# Fitting a nanobody to a DUF302 protein

An arginine projects from a helix of the target, a DUF302 domain-containing protein, its long, charged side chain surrounded by small alanines. The starting nanobody sits across this helix and a neighbouring strand.

Target sequence: MADIGITVTLDRPFDEAVETVVAALAREGFGVISRIDLDKAFAEKLGEAFRRYTILGACNPRLARTAVTARPEVGLLLPCNVVVEEQGAGALVRIVDAGQMMAMGDLATTPEIAELARDAGARLGRVADALGAA

Starting nanobody: QVKLQESGGGLVQPGESLTLSCAVSVRITPAMLLGWYRQAPGKQREMVASIFIYLNPDYLDSVKGRFTVSRDNTKNTVKLQMNSLKPEDTAIYYCNAEYYKIGGSDEYWGQGTQVTVSS

Backbone model:
Amino acid sequence: MADIGITVTLDRPFDEAVETVVAALAREGFGVISRIDLDKAFAEKLGEAFRRYTILGACNPRLARTAVTARPEVGLLLPCNVVVEEQGAGALVRIVDAGQMMAMGDLATTPEIAELARDAGARLGRVADALGAA
Amino acid sequence: QVKLQESGGGLVQPGESLTLSCAVSVRITPAMLLGWYRQAPGKQREMVASIFIYLNPDYLDSVKGRFTVSRDNTKNTVKLQMNSLKPEDTAIYYCNAEYYKIGGSDEYWGQGTQVTVSS
């Protein structure tokens, strides 16, 4: 197994990096539907400092609707997560590998899931490429 | 609310150039998609060019190589350089901004500026 996601470094401050990720996702048809700031949760719940670490839930509605229609349990693996964490003056971005995610259990034996994993994987690969060129 | 104000339209001859400009009332951020649409009489509005500040622009196929979208962060403006203009480029050109946020996006339109290329 390769990495569970694609890693890209952005030479941008954290807040700009998050916005750039949102933009790159939007170009590929993914809207960000959720955001979890783990550093803030740790500070609030544990009283402990942590580097800025944000989980973005990215959703392509057409792909998600088709996937959930074909296999309702796939919602356990949605949305597609993209992580942004502060690294020095820049940011590290991690994008889930849709192909590996959809290979869990017997999901990939459903033709609609296998095709959507390929489509989502291609789109997220282009997101990573766009971020690397940013 | 984001306000968009276009300028630079006019009447030109085929083969000439025009530069459209759009003043944006807020700071342009990486999550804002800025662009130009056009609508000719009796036709649907179509996207001409769009840009996020750190990503490559997108263009309508028929204008690739002739039109260039860019932004001027010092003046908070978005520009459309239109070269080698043709009569079929005649339309009202609209500035558009779409701000992507958690759970959706907000969309804003300018009033439009007329571009007429004589036939």
């Amino acid at each position: 197994m390769a990495d569970i996601g694609i890693t890209v470094t952005l030479d941008r401050p954290f807040d700009e990096a998050v916005e750039t990720v949102v933009a790159a996702l939007a170009r590929e048809g993914f809207g960000v539907i959720s955001r979890i700031d783990l550093d803030k949760a740790f500070a609030e719940k544990l009283g402990e400092a942590f580097r800025r670490y944000t989980i973005l839930g990215a959703c392509n509605p057409r792909l998600a609707r088709t996937a959930v229609t074909a296999r309702p349990e796939v919602g356990l693996l949605l949305p597609c997560n993209v992580v942004v964490e502060e690294q020095g003056a820049g940011a590290l971005v991690r994008i889930v590998d849709a192909g590996q995610m959809m290979a869990m259990g017997d999901l990939a034996t459903t033709p609609e899931i296998a095709e959507l994993a390929r489509d989502a994987g291609a789109r997220l690969g282009r997101v990573a490429d766009a971020l690397g060129a940013a | 609310q984001v306000k968009l104000q276009e300028s630079g339209g006019g009447l030109v001859q085929p083969g000439e150039s025009l530069t459209l400009s759009c003043a944006v009332s807020v700071r342009i951020t990486p999550a804002m998609l800025l662009g130009w649409y056009r609508q000719a009489p009796g036709k649907q509005r179509e996207m001409v060019a769009s840009i996020f500040i750190y990503l490559n622009p997108d263009y309508l196929d028929s204008v690739k190589g002739r039109f260039t979208v860019s932004r001027d962060n010092t003046k908070n403006t978005v520009k459309l350089q239109m070269n080698s203009l043709k009569p079929e480029d005649t339309a009202i050109y609209y500035c558009n901004a779409e701000y992507y946020k958690i759970g959706g996006s907000d969309e804003y339109w300018g009033q439009g500026t007329q571009v007429t290329v004589s036939s």

Structures and outcomes alike are computed, reflecting how a model judges each variant's interface, and none is measured. Residues are numbered sequentially along each chain, without an antibody numbering scheme. Each round changes the current lead, the best design so far, which is initially the starting nanobody.

## Round 1

In the binder's CDR2 loop, Leu55 nestles against target Ala23, Ala24, Arg27 and Ala130. What does L55I do?

Prediction: The variant ranks far worse, and the model cannot place it reliably. Isoleucine branches closer to the backbone, so it may fit this shallow patch poorly despite its equal size.

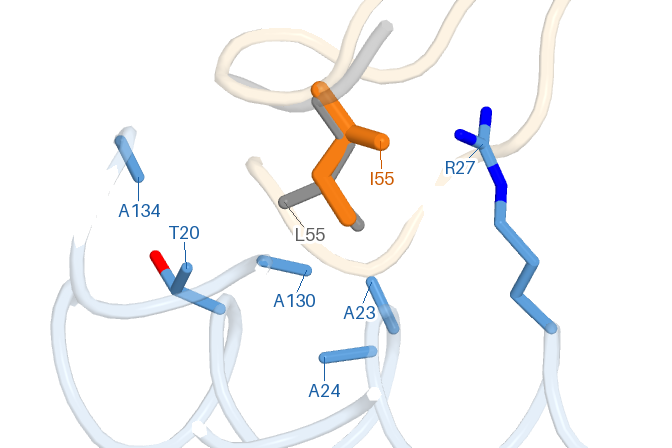
L55I beside target Thr20, Ala23, Ala24, Arg27, Ala130 and Ala134, with the old side chain gray, the new one orange and target residues blue. Throughout, dashed lines are the polar contacts of just the one model drawn; a bond that most other predictions lack is treated as absent in the text.

## Round 2

Binder Phe52 rests on target Ala23 and Arg27. How does F52L fare?

Prediction: The change is expected to hurt badly. No dependable pose emerges, perhaps because leucine lacks the broad, flat face that suits an arginine neighbour.

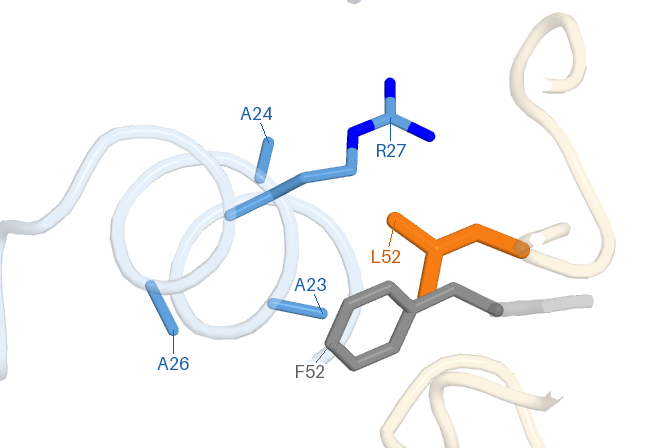
F52L with target Ala23, Ala24, Ala26 and Arg27.

## Round 3

Binder Pro30, in CDR1, lies against target Glu19. What follows from P30K?

Prediction: Modelled binding is weaker. Lys30 forms a salt bridge with target Glu16, and binder Leu33 and Ser50 reach target Arg27, but binder Ala31, Phe52 and Tyr100 all lose packing. The rearrangement apparently costs more than the charge pair returns.

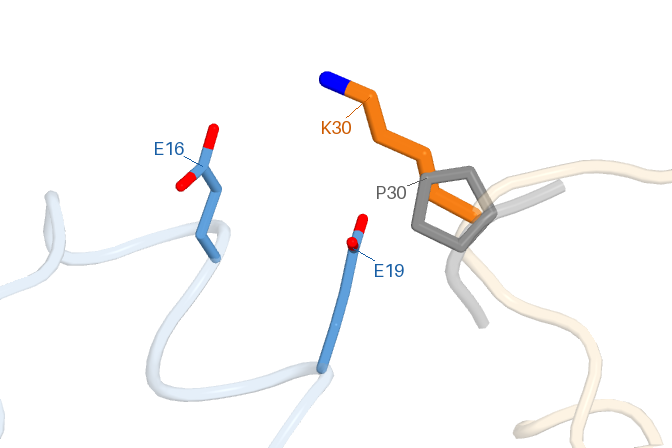
P30K near target Glu16 and Glu19, with the old binder laid onto the new pose.

## Round 4

Binder Asp58 only grazes target Arg27. What happens when D58N removes its charge?

Prediction: The change is predicted to be tolerated, ranking about level, and is not kept. Asn58 has no consistent partner. Binder Asn56 gains a backbone hydrogen bond to target Arg27 while binder Tyr54 loses packing on target Glu16, possibly an even trade.

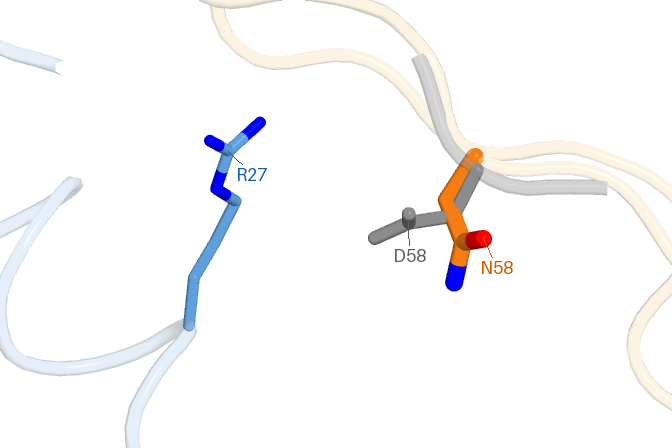
D58N beside target Arg27.

## Round 5

Binder Tyr100, in CDR3, covers target Ala26. How does Y100L compare?

Prediction: It ranks worse. Leu100 settles on target Val22 and Ala23, and binder Leu33 and Ser50 engage target Arg27. However, binder Pro30 and Ala31 leave target Glu19, and binder Phe52 leaves Arg27, suggesting that the tyrosine helps set the nanobody's angle.

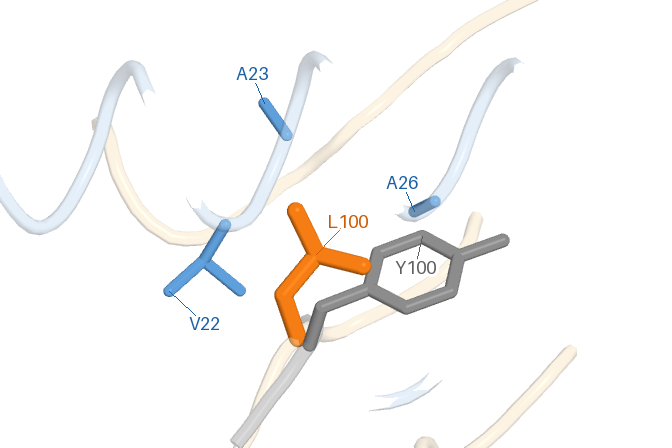
Y100L with target Val22, Ala23 and Ala26.

## Round 6

P30T replaces the binder proline on target Glu19 with a small polar residue. What is the effect?

Prediction: Computed binding is much weaker, with no trustworthy placement. Proline's ring may hold CDR1 in a shape that threonine cannot maintain.

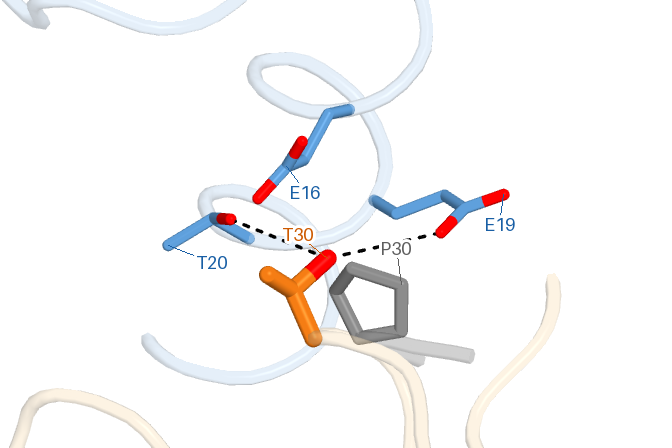
P30T with target Glu16, Glu19 and Thr20.

## Round 7

Y100M exchanges the binder ring over target Ala26 for a flexible chain. Where does it rank?

Prediction: It ranks worse than the current lead. Met100 touches target Val22, Ala23 and Ala26, yet the gains and losses elsewhere repeat those of Y100L. Reaching Ala26 seems insufficient without the ring's shape.

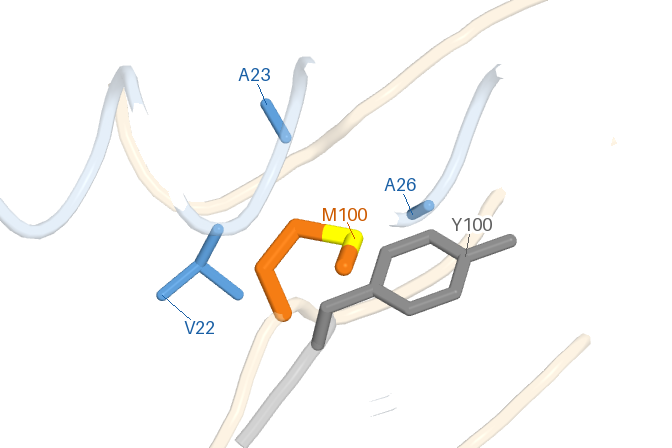
Y100M with target Val22, Ala23 and Ala26.

## Round 8

Binder Thr29 sits just within reach of target Glu19. What does T29I bring?

Prediction: The change is expected to hurt. Ile29 presses against Glu19, while binder Ile102 loses target Arg35. A hydrophobic group probably gains little beside a carboxylate.

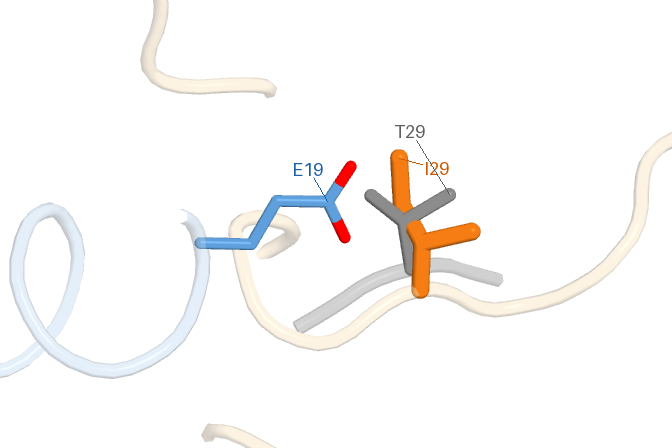
T29I beside target Glu19.

## Round 9

The backbone of binder Gly103 hydrogen-bonds to that of target Val32. What comes of adding a side chain with G103V?

Prediction: Modelled binding weakens. Val103 meets target Ile33 and binder Asn56 bonds to target Arg27, but the Val32 bond disappears and binder Ile102 loses target Ile33 and Ser34. The added bulk likely displaces its neighbour.

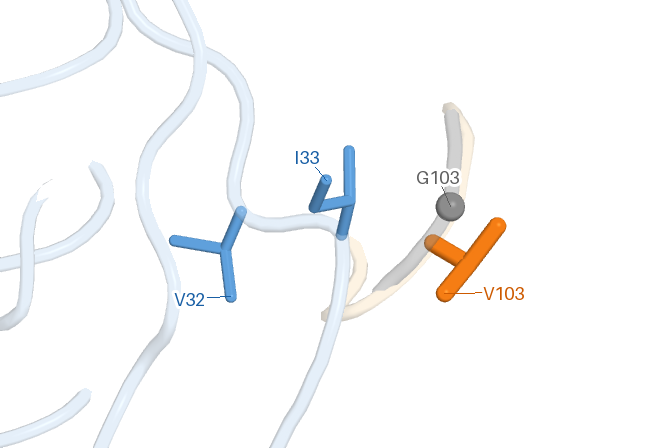
G103V with target Val32 and Ile33.

## Round 10

Binder Tyr54 leans on target Arg12 and Glu16, hydrogen-bonding to the latter. How does Y54E perform?

Prediction: It is predicted to be severely damaging, leaving the pose uncertain. Glutamate could in principle pair with Arg12, but it gives up the ring and probably repels Glu16.

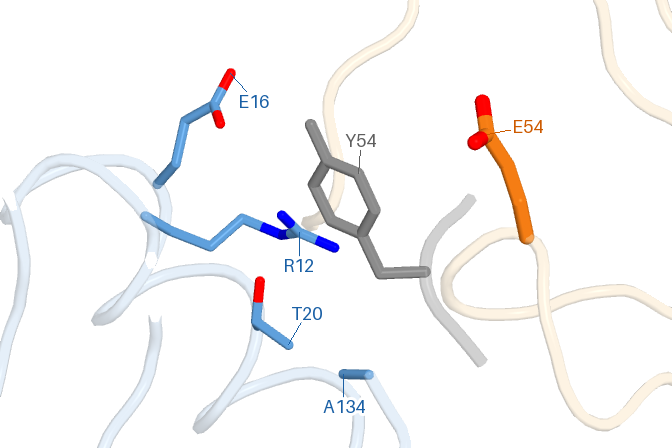
Y54E laid onto the earlier design's pose, with target Arg12, Glu16, Thr20 and Ala134.

## Round 11

G103L puts leucine where the binder's glycine bonds to target Val32. What results?

Prediction: The variant ranks worse. Leu103 keeps that bond and touches target Ile33, and binder Asp58 pairs with target Arg27. Yet binder Tyr54 loses some packing, and binder Ile102 again loses target Ile33 and Ser34. Crowding of Ile102 could explain both glycine replacements.

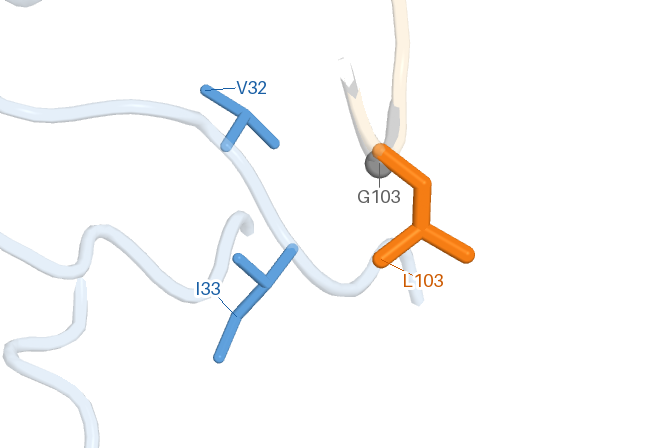
G103L with target Val32 and Ile33.

## Round 12

L55A shortens the binder leucine that contacts target Ala23, Ala24, Arg27 and Ala130. How does the design respond?

Prediction: Expected binding is far weaker, and no convincing complex forms. With alanine and isoleucine both faring poorly, the patch appears to need leucine's reach and shape.

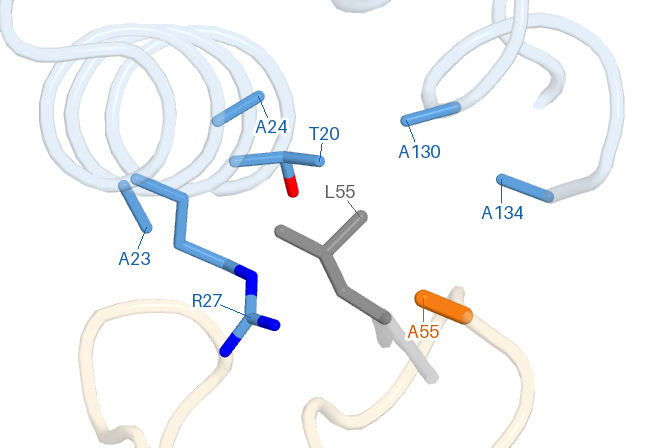
L55A with target Thr20, Ala23, Ala24, Arg27, Ala130 and Ala134.

## Round 13

Binder Thr29 lightly brushes target Glu19. What does a negative charge, T29D, do here?

Prediction: It ranks much worse. Asp29 holds no stable contact, binder Pro30 and Ala31 leave Glu19, and binder Phe52 leaves target Arg27, while binder Leu33 and Ser50 meet the helix. Repulsion from Glu19 plausibly drives the shift.

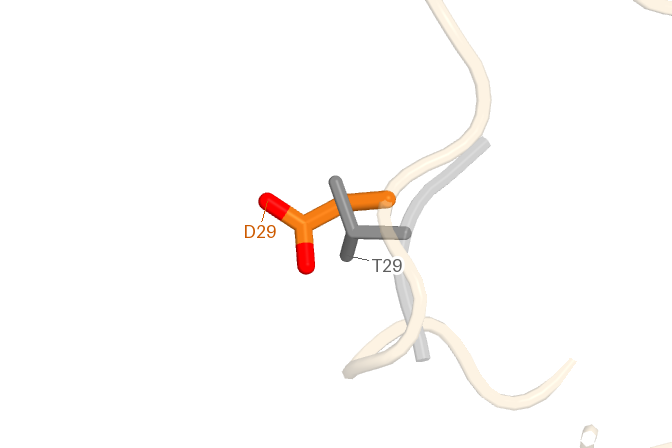
T29D, with the old binder laid onto the new pose and no target residue close enough to draw.

## Round 14

Binder Asn56 makes marginal contact with target Arg27. How does N56R fare?

Prediction: The change is predicted to be advantageous and enters the current lead. Arg56 only skims target Arg27 and Ala133, but binder Asp58 now forms a salt bridge with Arg27. The benefit may therefore be indirect.

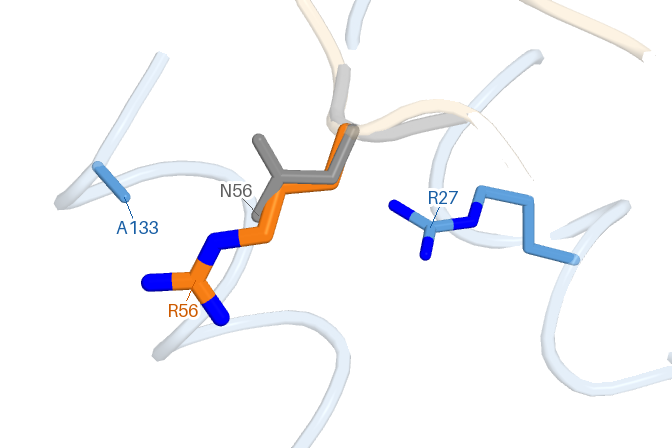
N56R with target Arg27 and Ala133.

## Round 15

With Arg56 in place, binder Thr29 still grazes target Glu19. What follows from T29K?

Prediction: Modelled binding is stronger, and the change is carried forward. Lys29 itself hardly contacts Glu19, but binder Ala31 gains a backbone hydrogen bond to it and packing on target Val22. Binder Arg56 also draws near the like-charged target Arg27. Given the isoleucine and aspartate results, attraction to Glu19 may help seat CDR1.

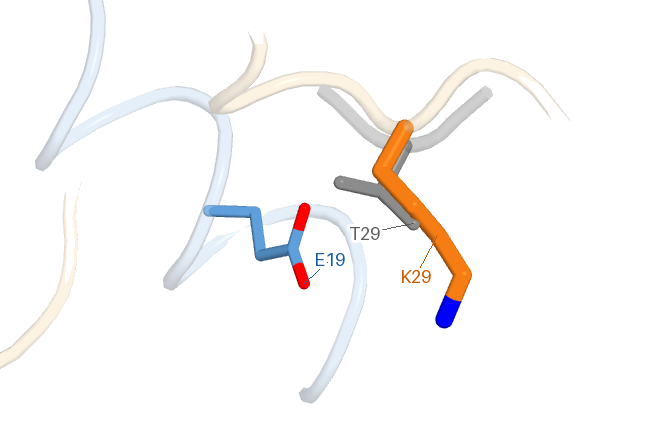
T29K beside target Glu19.

## Round 16

Binder Pro30 now rests on both target Glu16 and Glu19. What does P30L do?

Prediction: It is expected to hurt greatly, and the model finds no reliable arrangement. Charged, polar and hydrophobic replacements all rank below proline, which points to a role for its backbone constraint.

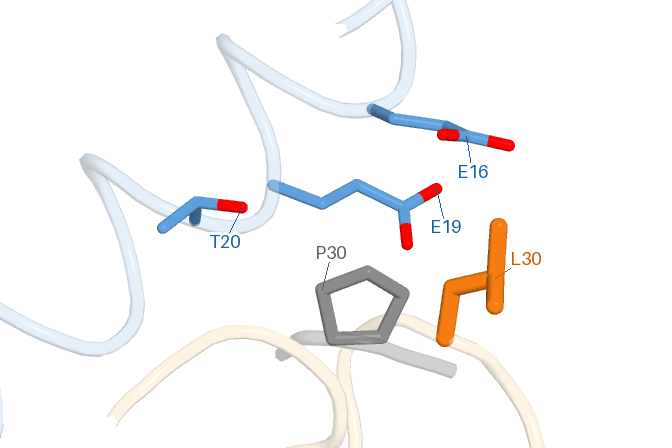
P30L with target Glu16, Glu19 and Thr20.

## Round 17

Binder Arg56 lies against target Arg27, placing two positive charges together. How does R56Y compare?

Prediction: It ranks worse, so arginine stays. Tyr56 only brushes target Arg27 and Ala133, and other contacts are unchanged. Lost packing may contribute, but the contacts do not fully explain the preference.

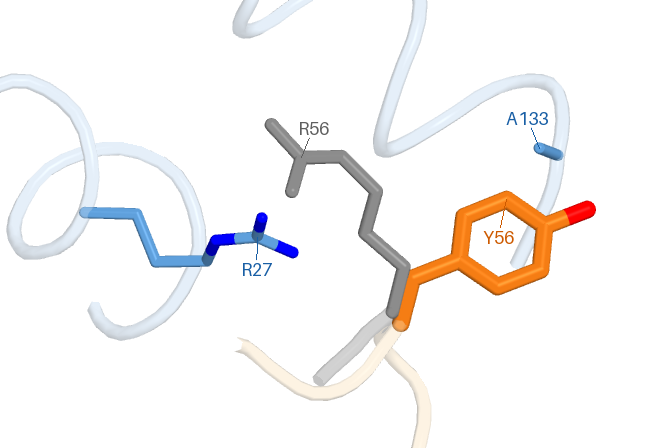
R56Y with target Arg27 and Ala133.

## Round 18

Binder Phe52 still covers target Ala23 and Arg27. What is the effect of F52I?

Prediction: Computed binding is much weaker. Ile52 keeps both partners, but binder Leu55 slides from target Ala23 and Ala24 to Thr20 and Leu131. Binder Ala31 loses target Val22, though binder Tyr54 gains packing on target Glu16. Together with F52L, this suggests that the ring helps seat the whole loop.

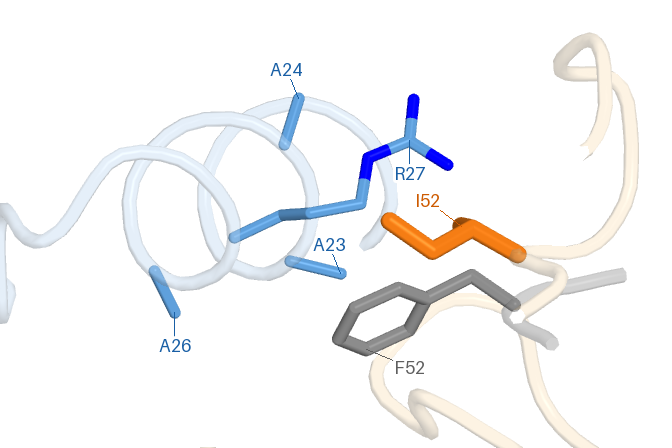
F52I with target Ala23, Ala24, Ala26 and Arg27.

## What this target asks of a binder

The best design carries N56R and T29K. It ranks far better than the start and has a confidently predicted interface.

Final nanobody: QVKLQESGGGLVQPGESLTLSCAVSVRIKPAMLLGWYRQAPGKQREMVASIFIYLRPDYLDSVKGRFTVSRDNTKNTVKLQMNSLKPEDTAIYYCNAEYYKIGGSDEYWGQGTQVTVSS

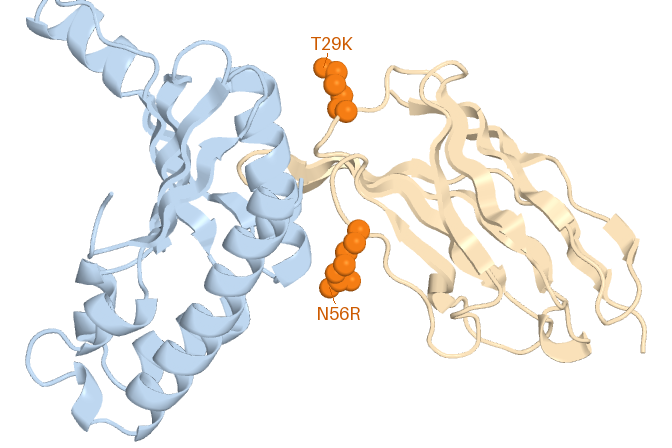
The final complex, with the target pale blue, the binder pale orange and the side chains changed by T29K and N56R as orange spheres.

The predictions favor a closely fitted CDR2 around target Ala23 and Arg27, with an aromatic ring at binder position 52 and leucine at 55. Beside them, binder Tyr54 spans target Arg12 and Glu16, and binder Arg56 accompanies a salt bridge from binder Asp58 to target Arg27.

Near target Glu19, they favor a positive side chain at binder position 29 and proline at 30, with binder Ala31 and Tyr99 supplying hydrogen bonds. In CDR3, they favor tyrosine at 100 over target Ala26, and glycine at 103, which seems to leave binder Ile102 room along the target strand.

The predictions argue against acidic side chains facing target Glu16 or Glu19, aliphatic substitutes for the rings at binder positions 52 and 100, and added bulk at 103. They also discourage replacing binder Pro30 or reshaping binder Leu55, even by a change as modest as isoleucine.